Designing a minibinder against a LysR family regulator

The target is a transcriptional regulator of the LysR family from Alphaproteobacteria. The site is a mostly helical surface near its N-terminus, where hydrophobic side chains lie among arginines and acidic residues.

Target sequence: MVPSFRQIRAFLAVARHLKFTRAAEELNVSQPTLTVQINQMEEALSVKLFDRNKRQVSLTPAGRNLIPLLERVLADMDEVMLASSDLALARRGTVRVAALPSVSARLLPVAMVRFKKSHPGIVVRVRDVVGEDIVALVKAEEVDFGVGIRLTPDRDIKVEDFVSDSICAFFPNGHPLETGPSILTMADCVAYPLILTGRNSSVRVLFERSMAREGVEVQVAAEANYMSTALGMVRAGLGVAVLPASAVDSGNAIGLGFKVIDAPWLSRRVGIVRKSGRSLPPVAELFIDALHEVAAGRPDANFTSARRPETRRG

The starting binder has 65 residues, arranged as an N-terminal loop and two helices: MRFDYDSFSSERDENAMMIFLLERVYRRVRRRLRAAGHDGARAARLRSQMRTVLRLIRMYIRALN

Co-folded model of the target and the binder:
Amino acid sequence: MVPSFRQIRAFLAVARHLKFTRAAEELNVSQPTLTVQINQMEEALSVKLFDRNKRQVSLTPAGRNLIPLLERVLADMDEVMLASSDLALARRGTVRVAALPSVSARLLPVAMVRFKKSHPGIVVRVRDVVGEDIVALVKAEEVDFGVGIRLTPDRDIKVEDFVSDSICAFFPNGHPLETGPSILTMADCVAYPLILTGRNSSVRVLFERSMAREGVEVQVAAEANYMSTALGMVRAGLGVAVLPASAVDSGNAIGLGFKVIDAPWLSRRVGIVRKSGRSLPPVAELFIDALHEVAAGRPDANFTSARRPETRRG
Amino acid sequence: MRFDYDSFSSERDENAMMIFLLERVYRRVRRRLRAAGHDGARAARLRSQMRTVLRLIRMYIRALN
Repeated sequence: MVPSFRQIRAFLAVARHLKFTRAAEELNVSQPTLTVQINQMEEALSVKLFDRNKRQVSLTPAGRNLIPLLERVLADMDEVMLASSDLALARRGTVRVAALPSVSARLLPVAMVRFKKSHPGIVVRVRDVVGEDIVALVKAEEVDFGVGIRLTPDRDIKVEDFVSDSICAFFPNGHPLETGPSILTMADCVAYPLILTGRNSSVRVLFERSMAREGVEVQVAAEANYMSTALGMVRAGLGVAVLPASAVDSGNAIGLGFKVIDAPWLSRRVGIVRKSGRSLPPVAELFIDALHEVAAGRPDANFTSARRPETRRG
Repeated sequence: MRFDYDSFSSERDENAMMIFLLERVYRRVRRRLRAAGHDGARAARLRSQMRTVLRLIRMYIRALN
């Protein structure tokens, strides 16, 4: 049982007047009705809000602590309803998440299904966007948090470890990489023309940083913005694609070979991206807990939970 | 200026609205707590308010289940 808006209004009216008769007049209700509403609110909260005797009504410490919070609730209700009568988000609890496409396609739907079973009245809104857009949305507070990586340092952003995702070379059957080591070096990969994702993708940025670290150059066979397009190019024989390991679950990867690339900084450390100095709303923290449960309880072959020791390869 | 508090179609919709509004209050208290810096008395009051609003949010979330 929780307090209703009507009971909250009753509480605040009694708090203003410290006389039930005056509060009842303000609310246009009978004094017995008002007394019942106050009693029901105290029962719902399991705390007394008023001390009452024959001649006086006064606030308890619990009552005094609630006043500024509940006054703000009612003021915000009036403000929101004046601004928009059709704002569905104003009438429901909402978790707003920006996430990398691979996370949005795999981990988020599973977490959302589990979360909806436990919290059916809370809506989760997902925006599947590229990594730099995630940071912008979080900084603008257009989402509560992101699931992605920080590609550049930013003092306004905090990233909490969540999962990691390996970066792989994808190649057609019969390619020389098929018969070599089970884990590739950068040198193994750059010996062949490469199919790379667009320059704003997290995979491309990480790959270029690893190239710069190792002092190597690459022969670019083609560029593609989508993993499915890159995998189609691999199948056609254009070259070796550099993609996240999560591309394996794509139907477009059927019949292709793949191997992990073990190179400096060439892993996608996916984290919970949030604005520095901000506590998350409790509904968002509940959904983050659901994300961690999914990552830990059903590890995707291409993701590992950051809450367990799962760091380096090689 | 006055919302008709009898106009909710269900207790569930009312509770969802309460969660939404309490989350707005939570964010406001959080901002004020950070702005309070090392003012001990103001920070203690705001921390108490933050704990209270978080408890309320959890109550209403449970009521939706």

All structures and changes in binding here are computed, and none has been confirmed by measurement. Each design adds mutations to the reference, meaning the best design so far, which is initially the starting binder.

The first design combines F3I, R12M and V25I. Binder F3 rests on target M77 and M81, R12 grazes target P120, and V25 sits against target L69, R72 and V73. Predicted binding gets much worse. I25 keeps the same partners, but I3 trades target M77 for D78 and M12 makes no lasting contact. The binder shifts, pulling its L21 and L22 off target V73, which may account for the loss.

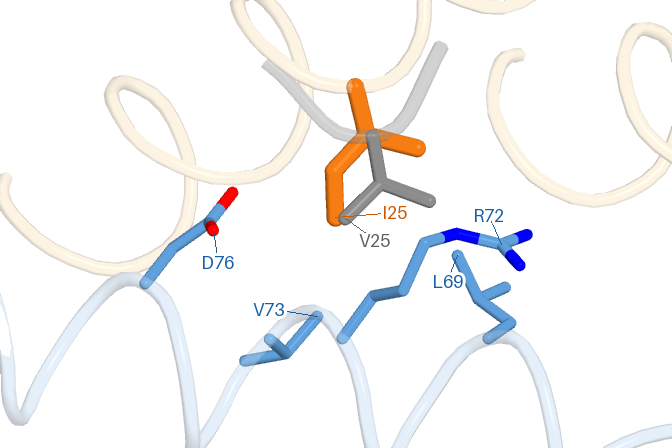
V25I beside target L69, R72, V73 and D76, with the old side chain gray, the new one orange and target residues blue. The close-ups each come from a single predicted structure, whose polar contacts are dashed; the description keeps to bonds found in a majority of the models.

Next come E14R, L21V and L22Y. Binder E14 hydrogen-bonds to the backbone of target F5, L21 nestles among target F5, V73, D76 and M77, and L22 touches target V73. Relative to the reference, these make a far poorer predicted binder. No reliable placement emerges, though reversing a charge and shortening a central leucine are both plausible causes.

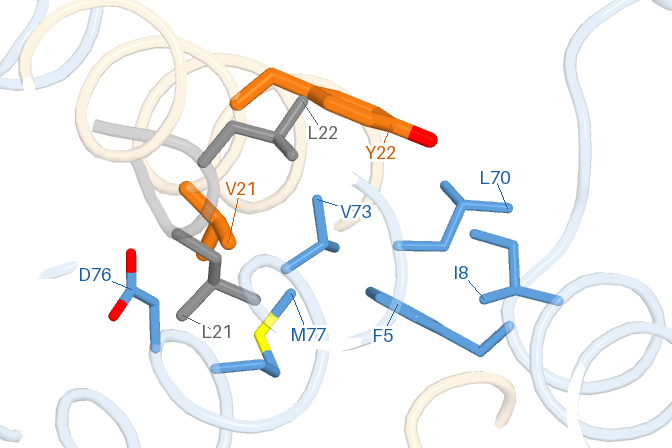
L21V and L22Y near target F5, V73, D76 and M77.

F3K, F20I, L22F and R24M alter residues that contact target M77 and M81, A90, V73, and the acidic pair D76 and E79, respectively. The expected affinity trails that of the reference. K3 keeps only target M81, while I20 meets target R91 and F22 adds target L70. M24 lies against target D76 and V80 but cannot form the arginine's salt bridges, a likely cost.

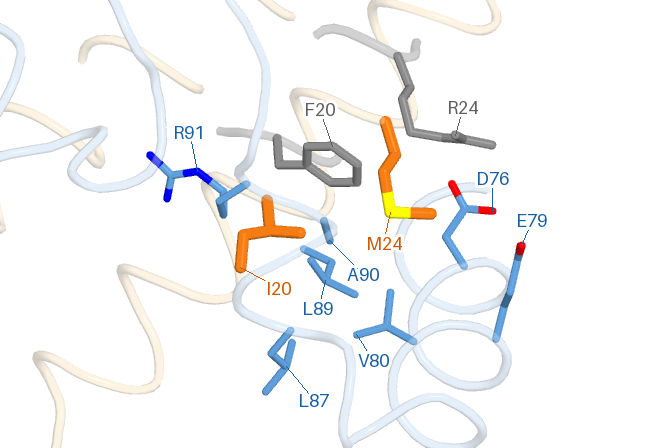
F20I and R24M with target D76, E79, V80, A90 and R91.

Another design carries R24I, Q49P, Y60H and A63P. Besides R24 with its salt bridges, this replaces Q49, on target L69, and Y60 and A63, on target V2. Y60 also hydrogen-bonds to the target P3 backbone. Modelled binding drops sharply, and the complex cannot be placed with confidence. Proline lacks the amide hydrogen a helix needs, so two of them may disrupt the second helix.

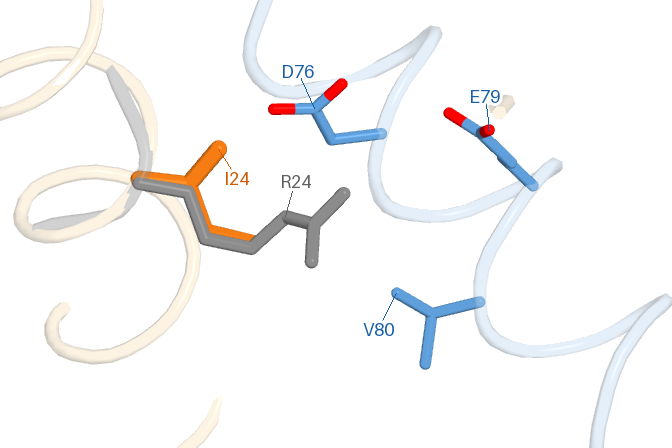
R24I overlaid on the reference pose, near target D76, E79 and V80.

With M1E, M17F, R27A and Q49M, the main contacts involved are binder M17 on target F5 and M77, and Q49 on target L69. M1 and R27 only skim the target. The result is predicted to be a much weaker binder, with no dependable pose. A rigid ring may fit poorly where flexible M17 lay, but nothing isolates that mutation.

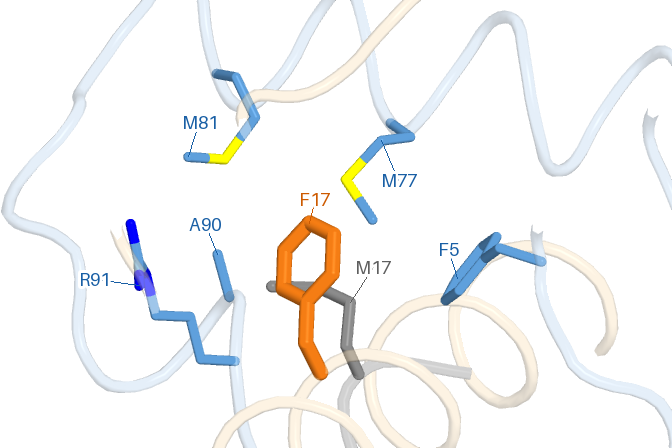
M17F superimposed on the reference pose, with target F5, M77 and M81.

Now take Y5P, M18I, F20Y and R28S. Binder Y5 covers target F5, R9, L74 and M77, M18 touches target F5 and I8, F20 meets target A90, and R28 lies near the like-charged target R72. Computed affinity roughly equals that of the reference, which stays. Binder P5 retains target F5 and R9, I18 stays on target F5, and Y20 and S28 contribute little contact. Binder F3 picks up target F5 and L74, perhaps compensating for the missing tyrosine.

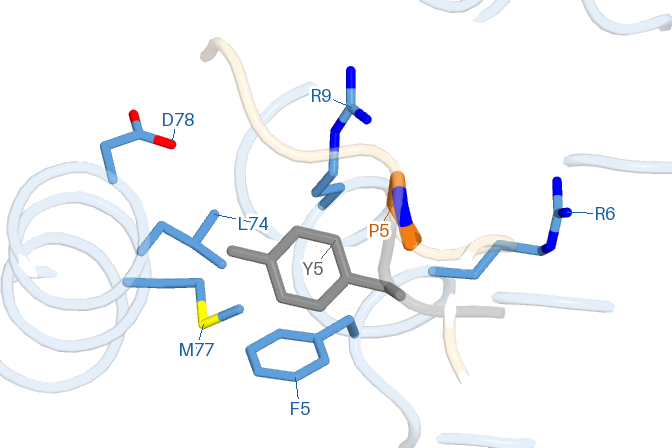
Y5P among target F5, R6, R9, L74 and M77.

In Y26L, L54V and I61L, binder Y26 starts on target P282 and I61 on target I122, while L54 has no regular partner. Predicted binding stays about where it was, so the reference is kept. None of the new residues holds a contact, suggesting that those outlying interactions matter little.

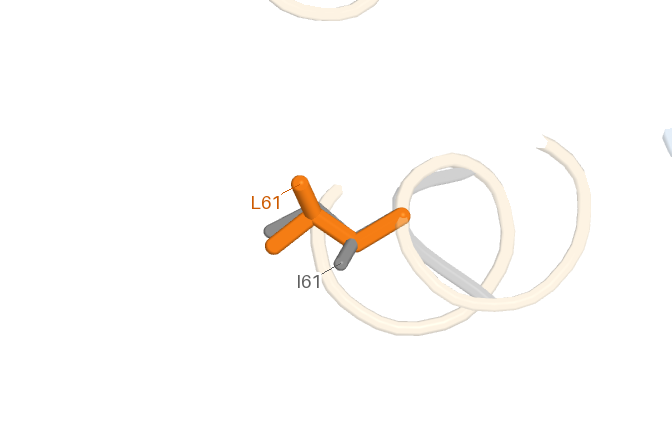
I61L with the old binder overlaid on the new pose and no target residue close enough to draw.

The next set is D13S, A16E, F20N and R24K. Binder D13 and A16 brush target R91, F20 leans on target A90, and R24 pairs with target D76 and E79. These mutations make a poorer binder in the prediction. S13, E16 and N20 sit free of the target, and K24 touches target D76 without either salt bridge. Positive charge alone may not replace arginine's reach and broad hydrogen-bonding group.

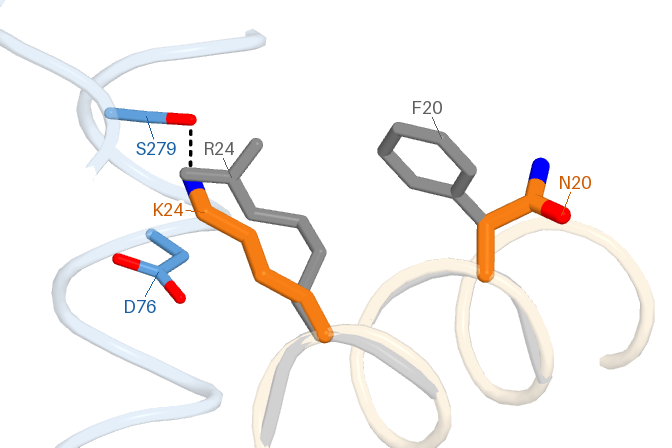
R24K and F20N with target D76 and S279, the old binder overlaid on the new pose.

E14D, R24H and N65M change the glutamate at target S4 and F5, the same bridging arginine, and a terminal residue barely reaching target P120. Expected affinity falls below the reference. D14 still touches target F5 but loses the backbone hydrogen bond, probably because it is shorter. H24 hydrogen-bonds to target D76 in place of the salt bridges. Either loss could matter.

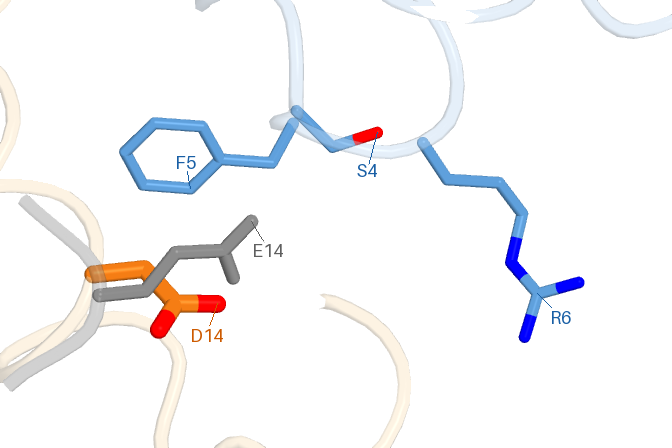
E14D next to target S4, F5 and R6.

Then come F3W, S7I and F20Y. Binder F3 lies on target M77 and M81, S7 has no steady partner, and F20 touches target A90. Predicted binding gets better, and this becomes the reference. W3 moves to target R6, A10, L27, V29 and Q37, while I7 takes over the two methionines and Y20 loses contact. Binder D4 also gains a salt bridge to target R6, replacing that of binder D6. The loop's wider hydrophobic coverage is a likely reason, though no single mutation can be credited.

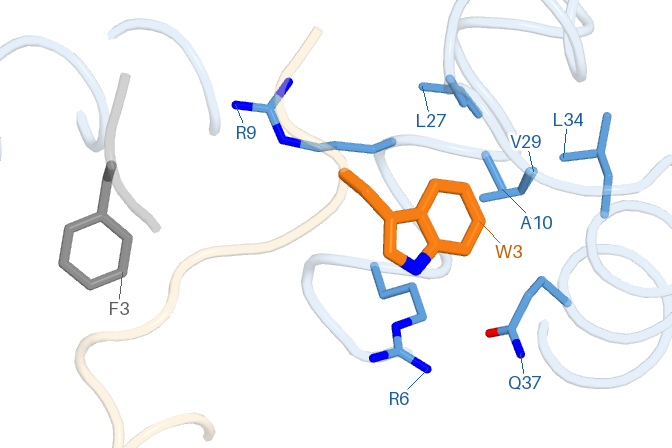
F3W near target R6, A10, L27, V29 and Q37, with the old binder laid onto the new pose.

On that background come M1S, Y5P, D6G and V25L. Binder M1 grazes target E26 and L27, and D6 is now unengaged. Y5 contacts target F5, M77 and M81 and hydrogen-bonds to target R9 and D78, while V25 touches target R72 and V73. This is a better predicted binder and takes over as the reference. S1 now bonds to target R9 and D78, P5 lies on target F5, R6 and R9, and L25 meets target L69 and R72. W3 relocates to target F5, R9, M77, D78 and M81. Proline and glycine may help the loop adopt this shape, although Y5P brought no net gain in its earlier combination.

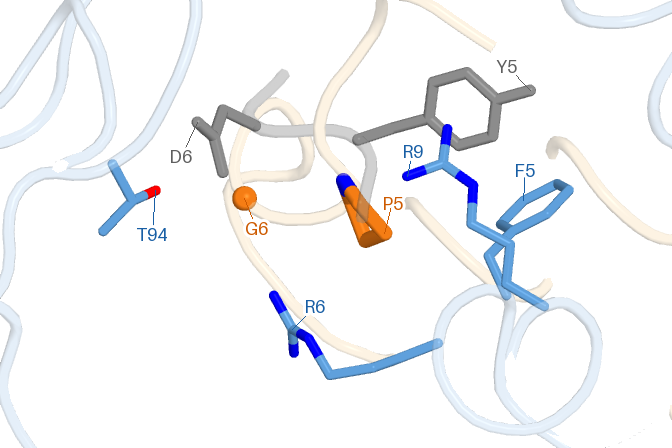
Y5P and D6G by target F5, R6 and R9, with the old binder laid onto the new pose.

W3F, G6D, M18I and R28S replace that tryptophan, a glycine just touching target R6, the methionine on target F5 and I8, and an arginine now salt-bridged to target D76. Modelled affinity about matches the reference, which is retained. F3 occupies much the same patch, I18 keeps target F5, and S28 is out of contact. Binder D6 pairs with target R6 as binder D4 lets go, so the loop seems to have equivalent arrangements.

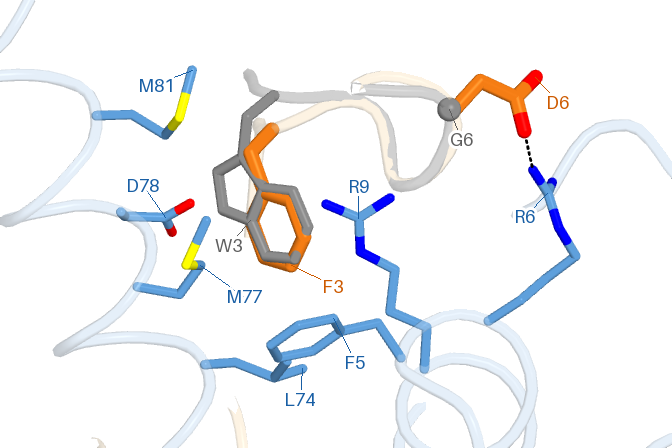
W3F and G6D with target F5, R6, R9, M77, D78 and M81.

Consider P5K, E14K, L21R and Y60D. Binder P5, E14 and L21 all contact target F5, and Y60 holds target V2 and P3. Predicted binding gets far worse, and no trustworthy pose is found. Burying charge at position 21 and bringing lysines near target R6 and R9 could each be costly.

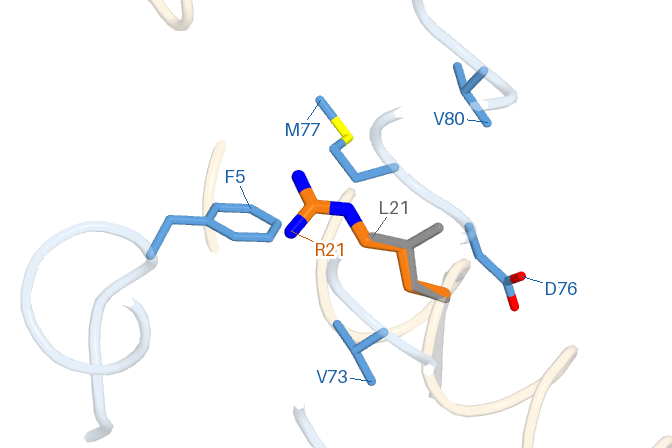
L21R placed on the reference pose among target F5, V73, D76 and M77.

Of R2H, M18I and E23R, only M18I affects an engaged residue, the one on target F5 and I8. The prediction is a roughly equivalent binder, leaving the reference unchanged. I18 keeps target F5, and H2 and R23 remain unengaged. The contact with target I8 appears dispensable.

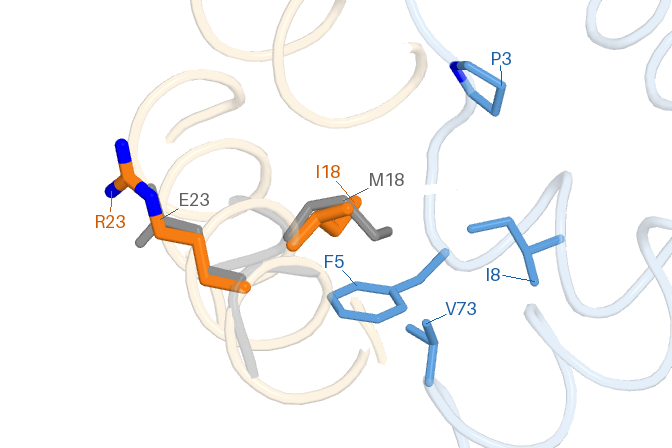
M18I and E23R, shown with target P3, F5, I8 and V73.

S9I, L21S, R28K and Q49S involve a free loop serine, the central leucine, the arginine by target R72 and D76, and the glutamine on target L69. Computed affinity falls far short of the reference. K28 keeps the salt bridge, while I9 and S49 make only glancing contact. S21 hydrogen-bonds to the target V73 backbone but gives up the leucine's packing, and W3 loses target R9 as the binder shifts. Underfilling the hydrophobic center is a likely cause.

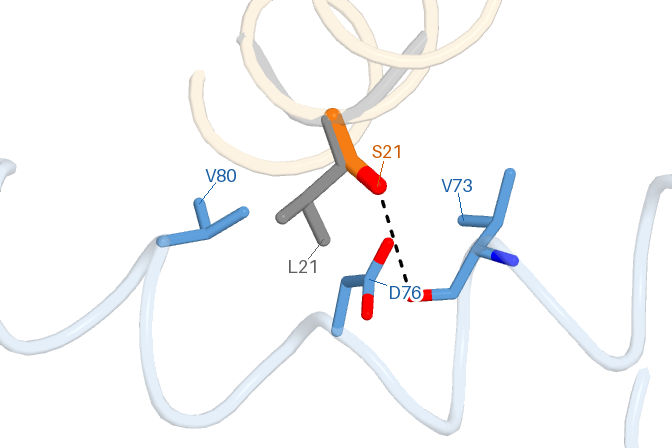
L21S with target V73, D76 and V80, the old binder overlaid on the new pose.

P5I, G6A, L21F and R55Y change the two loop residues beside target R6, the leucine among target F5, V73, D76 and M77, and an arginine skimming target L45. Binding is predicted to get much worse. I5 and A6 lose contact, and Y55 still barely reaches the target. F21 touches target D76, M77 and V80 but misses F5 and V73, and binder W3 also leaves target F5. Both a poorly fitting ring and a disturbed loop may contribute.

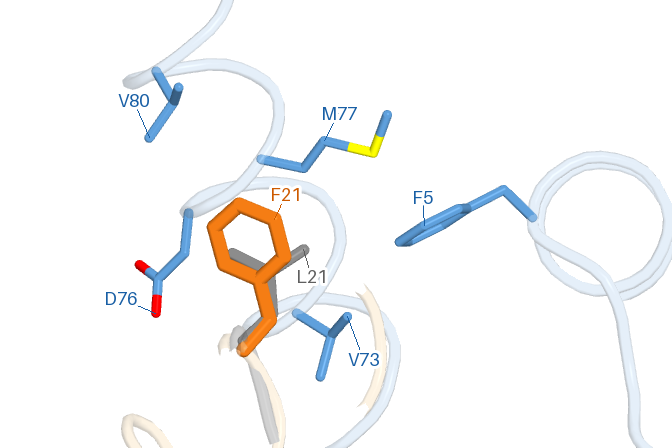
L21F amid target F5, V73, D76, M77 and V80.

The best design overall carries M1S, F3W, Y5P, D6G, S7I, F20Y and V25L, and is predicted to bind better than the start, with a confidently modelled interface: SRWDPGIFSSERDENAMMIYLLERLYRRVRRRLRAAGHDGARAARLRSQMRTVLRLIRMYIRALN

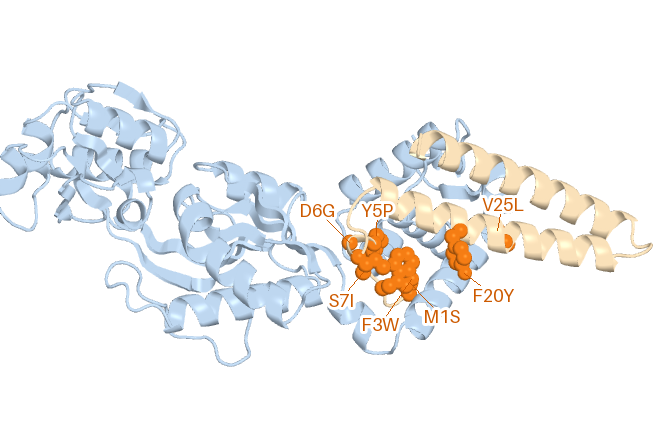
The final complex, with the target pale blue, the binder pale orange and side chains that differ from the start as orange spheres.

The predictions favor hydrophobic coverage of target F5, V73, M77 and M81. Binder L21 is central, supported by M17 and F8, with an aromatic residue at 3 and isoleucine at 7. Around that core, they favor binder E14 for the target F5 backbone, R24 for target D76 and E79, and an acidic loop residue for target R6. Binder L25 and Q49 cover target L69, and Y60 holds the target's N-terminus. Binder positions 18, 26, 28 and 61 look more forgiving.

The predictions disfavor smaller, charged or aromatic replacements for binder L21, substitutions at E14 or R24, and prolines in the second helix. Since mutations always came in groups, these are inferences from combinations, strongest where the same position recurs.